The starting design is a nanobody modelled against N(4)-acetylcytidine amidohydrolase from Gammaproteobacteria. Its CDR2 lies along the target's N-terminal stretch, its framework rests against an acidic loop, and CDR1 and CDR3 reach neighboring loops.

Target sequence: MASTAIVPTDITFFERLIPSILAGIKVITIRDEAESHYKPNTIVDLLSNEHGTYYGKLQIISVSPLNFNEINEFHAQQEGMNLPTLKALIKDIYPTTENLYLIEYKLIQ

Starting nanobody: QVQLQESGGGLVQAGGSLRLSCAASGSISGFRFITWYRQAPGKQREWVATMNIRGQIYYASSVEGRFTLSRDNAKNTVYLQMNSLKPEDTAVYYCNLRRRGRNYWGQGTQVTVSS

Numbering runs sequentially along each chain, without an antibody scheme. All structures and effects here are computed, and none has been confirmed by experiment.

In CDR2, R54 forms a salt bridge with target D45, Q56 hydrogen-bonds to the backbone of target V7 and T9, and Y58 rests on target I6, P8 and H37. Framework W47 covers target E33, A34 and H37, while R98 in CDR3 pairs with target E35.

Q: What does R98K do in CDR3?

A: It is predicted to impair binding severely. Arginine forms a salt bridge with target E35, whereas the lysine variant has no reliable placement. Lysine keeps the charge with a shorter reach, but there are no contacts to show whether that matters.

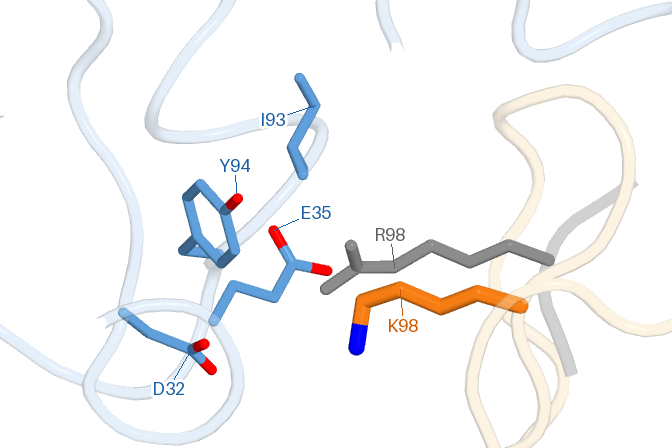
R98K with target D32, E35, I93 and Y94, showing the old side chain in gray, the new in orange and target residues in blue. Each close-up shows one of several predicted models, with close polar atoms joined by dashes; the discussion ignores those that don't recur across predictions.

Q: How does R99H, next door, fare?

A: It comes out ahead in the prediction and becomes the running best. Arginine has no consistent partner, and histidine only grazes target N49. The benefit may be indirect, since the binder's G101 backbone gains a hydrogen bond to target N49, and Q56 gains one to target T9.

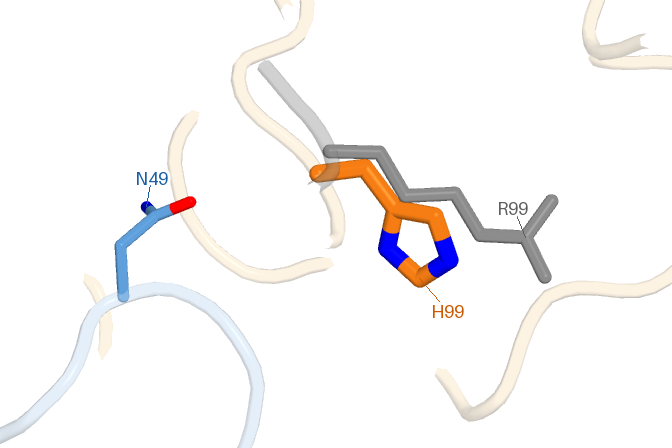
R99H with target N49.

Q: What about Y58F, R98Y and N103R together?

A: The calculation disfavors them. F58 keeps tyrosine's contacts, and R103 touches the target as lightly as asparagine does. Y98 lies against target F14 but gives up the salt bridge with target E35. That loss is a plausible cause, though the replacements are not separated.

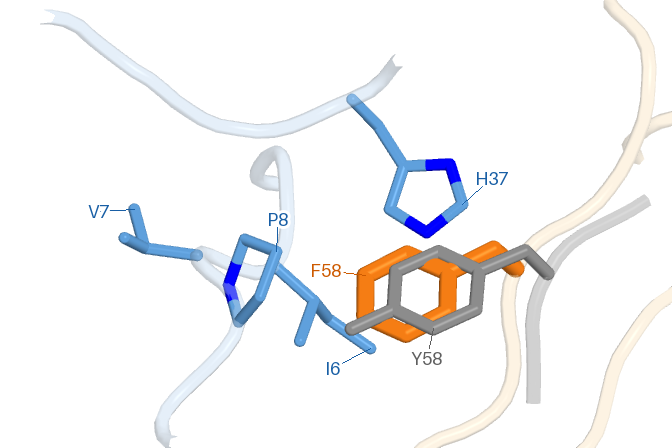
Y58F with target I6, V7, P8 and H37.

Q: What happens with T35N, I57V and N103S?

A: The predicted effect is strongly negative. Before and after, these positions only brush target A34, I6 and I93, respectively. Elsewhere, R54 loses its hydrogen bond to the target T9 backbone and R98 stops resting on target N49. The contacts do little to explain so large a drop.

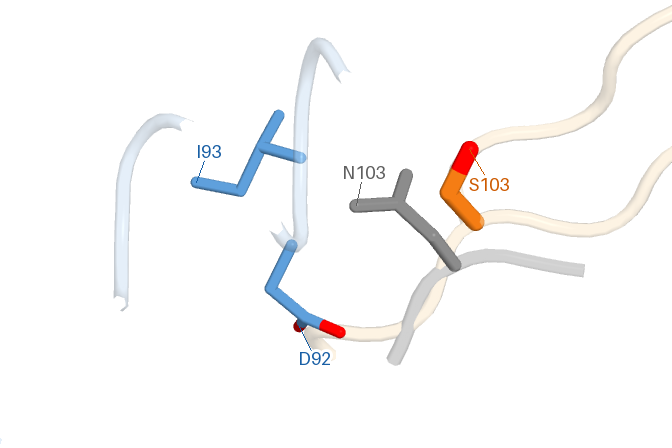
N103S with target D92 and I93.

Q: How does G101M in CDR3 compare?

A: It comes out behind in the prediction. Methionine reaches target F14 and R16, but glycine's backbone hydrogen bond to target N49 disappears, as does the R98 contact there. Although other hydrogen bonds form, the added side chain may unsettle this version of the loop.

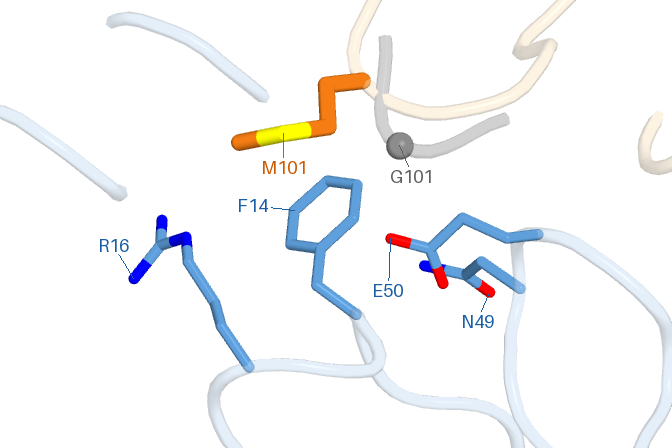
G101M with target F14, R16, N49 and E50.

Q: And Y58F, R98K and G101M combined?

A: This variant is predicted to improve binding, and all three replacements join R99H in the running best. F58 holds target I6, P8 and H37 without a hydroxyl, and M101 trades the bond to target N49 for nonpolar contact with target F14. K98 keeps the salt bridge with target E35 and, unlike arginine, does not crowd the positively charged target R31.

R98K and G101M were each disfavored alone, so their effects appear to depend on the surrounding sequence. No single replacement can take the credit.

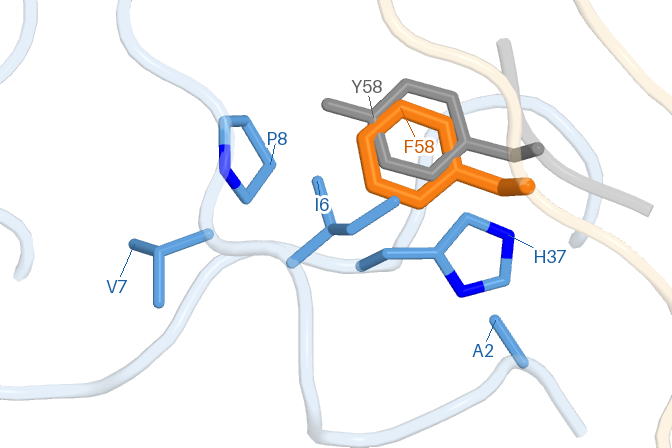
Y58F with target A2, I6, V7, P8 and H37.

Q: What does N103K do in CDR3?

A: Its predicted effect is negative. Asparagine hydrogen-bonds to the backbone of target I93, whereas lysine merely leans on that residue. K98 also ends up near target R31, so a lost bond and charge repulsion may both contribute.

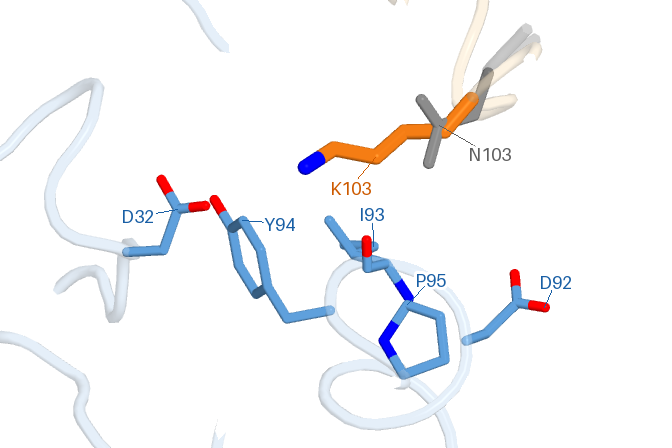
N103K with target D32, D92, I93, Y94 and P95.

Q: How does Q56E in CDR2 fare?

A: It is strongly disfavored by the calculation. Glutamine's amide can both donate and accept hydrogen bonds, and it engages the backbone of target V7 and T9. Glutamate still bonds to T9 but loses V7 and the contact with target I6. It also brings negative charge near target D10, which probably repels it.

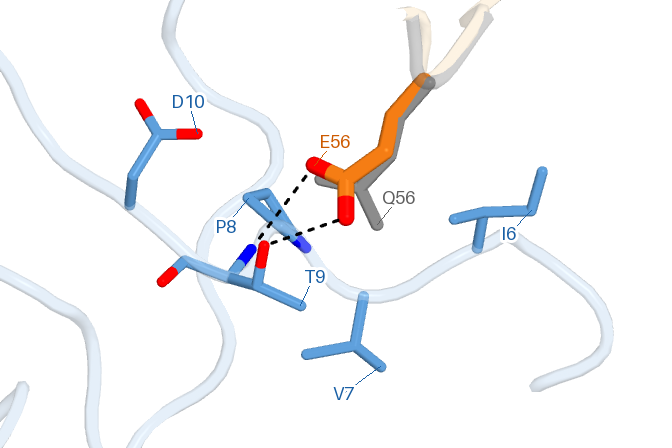
Q56E with target I6, V7, P8, T9 and D10.

Q: What about the opposite charge, Q56K?

A: This falls far behind in the prediction, with no dependable docked structure. Lysine's side chain can donate hydrogen bonds but cannot accept them. Together with the glutamate result, this suggests that a neutral amide suits this stretch of target backbone better than either charge.

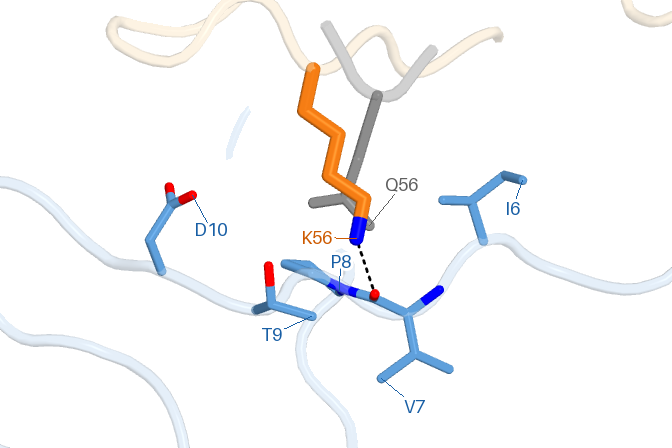
Q56K with target I6, V7, P8, T9 and D10.

Q: What follows from T35S, F58D and Y59R?

A: Binding is predicted to suffer greatly, and the variant has no convincing placement. In the running best, T35 and Y59 hardly meet the target, while F58 covers target I6, P8 and H37. A small, charged aspartate should suit that largely nonpolar patch poorly, but its share of the damage is unknown.

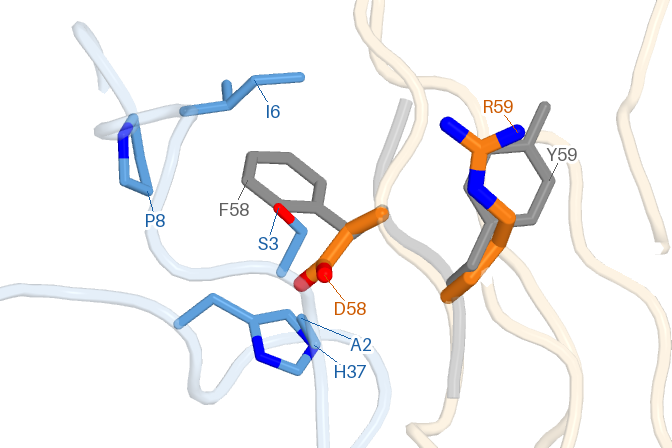
F58D and Y59R laid onto the earlier design's pose, with target A2, S3, I6, P8 and H37.

Q: How do R54L, Q56K and M101Y fare together?

A: The calculation heavily disfavors them and leaves the arrangement uncertain. Leucine cannot make arginine's salt bridges with target D10 and D45, and tyrosine replaces the methionine lying on target F14. Q56K alone already causes a large predicted loss, so little is learned about the other two.

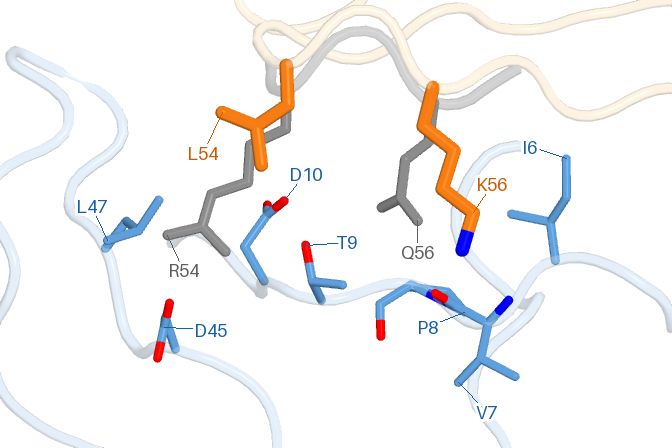
R54L and Q56K laid onto the earlier design's pose, with target I6, V7, P8, T9, D10, D45 and L47.

Q: What does R54K do in CDR2?

A: It is predicted to impair binding sharply. Arginine pairs with target D10 and D45 while hydrogen-bonding to target T9. Lysine keeps the salt bridge to D45 but loses the bridge to D10 and the bonds to T9. Arginine's broad guanidinium group can serve several partners at once, so charge alone seems insufficient.

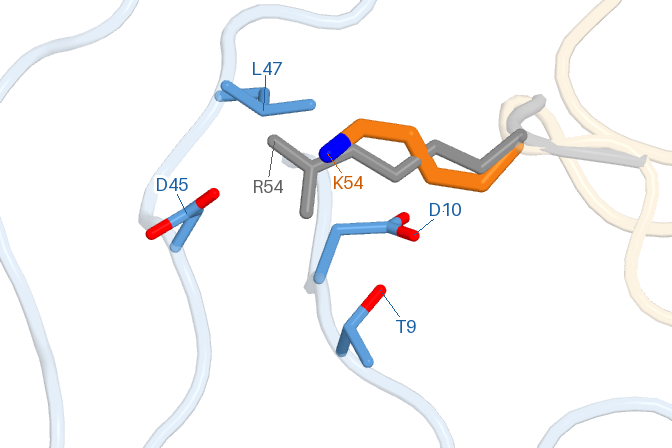
R54K with target T9, D10, D45 and L47.

Q: What about T50E in CDR2?

A: The predicted effect is large and negative, and no trustworthy complex emerges. Threonine sits in light contact with target A34. A longer, acidic side chain may lack room there or be repelled by the flanking target E33 and E35.

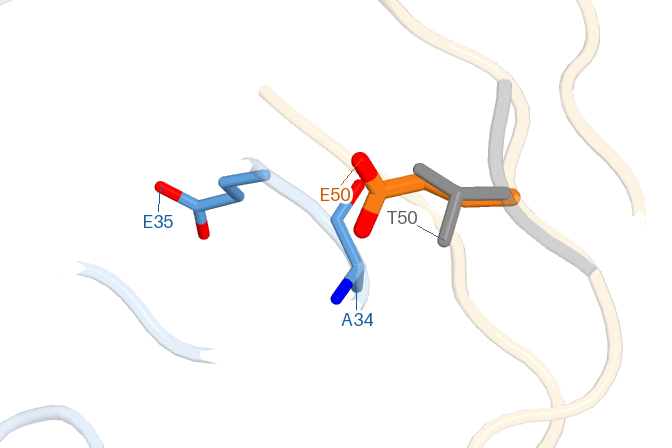
T50E laid onto the earlier design's pose, with target A34 and E35.

Q: How does R54Q compare?

A: It comes out far behind in the prediction. Glutamine only skims target P8, T9 and D10, keeping none of arginine's salt bridges or hydrogen bonds. Q56 also loses its bond to the target T9 backbone, suggesting that R54 helps position its neighbor.

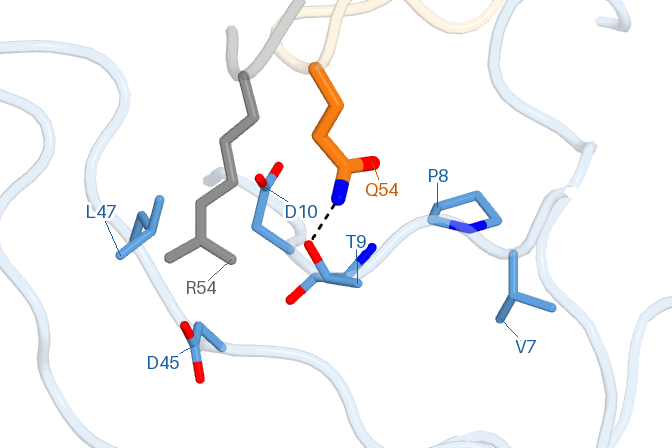
R54Q with target V7, P8, T9, D10, D45 and L47.

Q: What happens with I53A in CDR2?

A: The calculation favors it, and it enters the running best. Isoleucine grazes target D10, T12, L47 and G52, while alanine has no lasting contact. The binder's R32 gains a hydrogen bond to target N49 and K98 settles against target E35, although R54 loses some contacts. Removing bulk may let neighbors fit better, but the contacts leave the cause unclear.

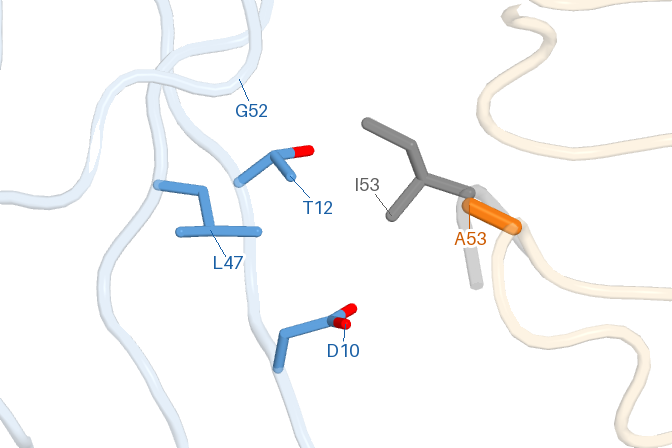
I53A with target D10, T12, L47 and G52.

Q: What does N52Y do beside it?

A: It is predicted to impair binding. Asparagine scarcely reaches target P8, whereas tyrosine presses against target P8, D10 and Y38. New backbone hydrogen bonds appear, but R54 loses its salt bridge with target D10 and R32 its bond to target N49. The ring may displace more useful interactions than it adds.

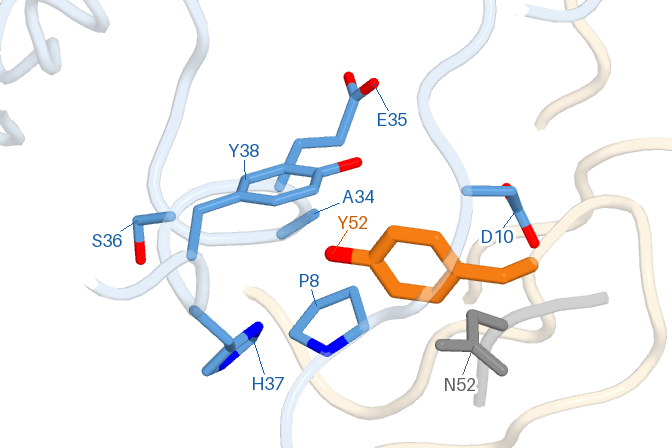
N52Y with target P8, D10, A34, E35, S36, H37 and Y38.

The best design overall carries I53A, Y58F, R98K, R99H and G101M. It comes out far ahead of the start in the prediction, with moderate confidence in its interface.

Final nanobody: QVQLQESGGGLVQAGGSLRLSCAASGSISGFRFITWYRQAPGKQREWVATMNARGQIFYASSVEGRFTLSRDNAKNTVYLQMNSLKPEDTAVYYCNLKHRMRNYWGQGTQVTVSS

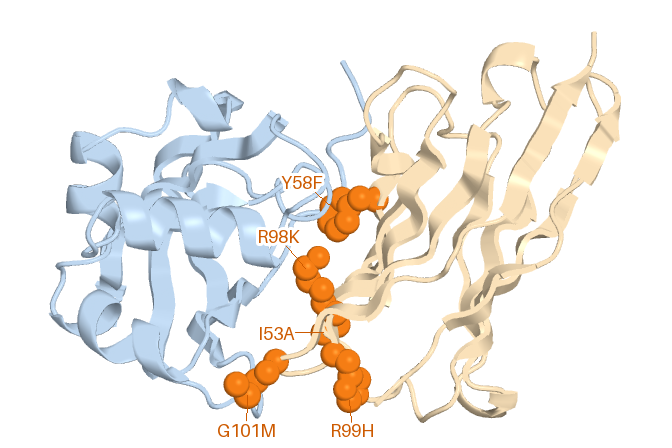
The whole final complex, with the target in pale blue, the binder in pale orange and side chains that differ from the start as orange spheres.

For this target, the predictions favor arginine at binder position 54, facing target T9 and D10, and glutamine at 56, bonding to the target backbone around V7. They favor an aromatic ring at 58 over target I6, P8 and H37, and a positive charge at 98 for target E35, with the choice of arginine or lysine depending on context. Asparagine at 103 suits the backbone of target I93. Alanine at 53 and histidine at 99 are favored despite little direct contact, while methionine at 101 is favored only in combination. The binder's F33, Y37 and W47 support the interface along target D32 to H37, but no variant tests them.

The predictions argue against replacing R54, even with lysine, and against either charge at 56, glutamate at 50, a bulky ring at 52 or lysine at 103.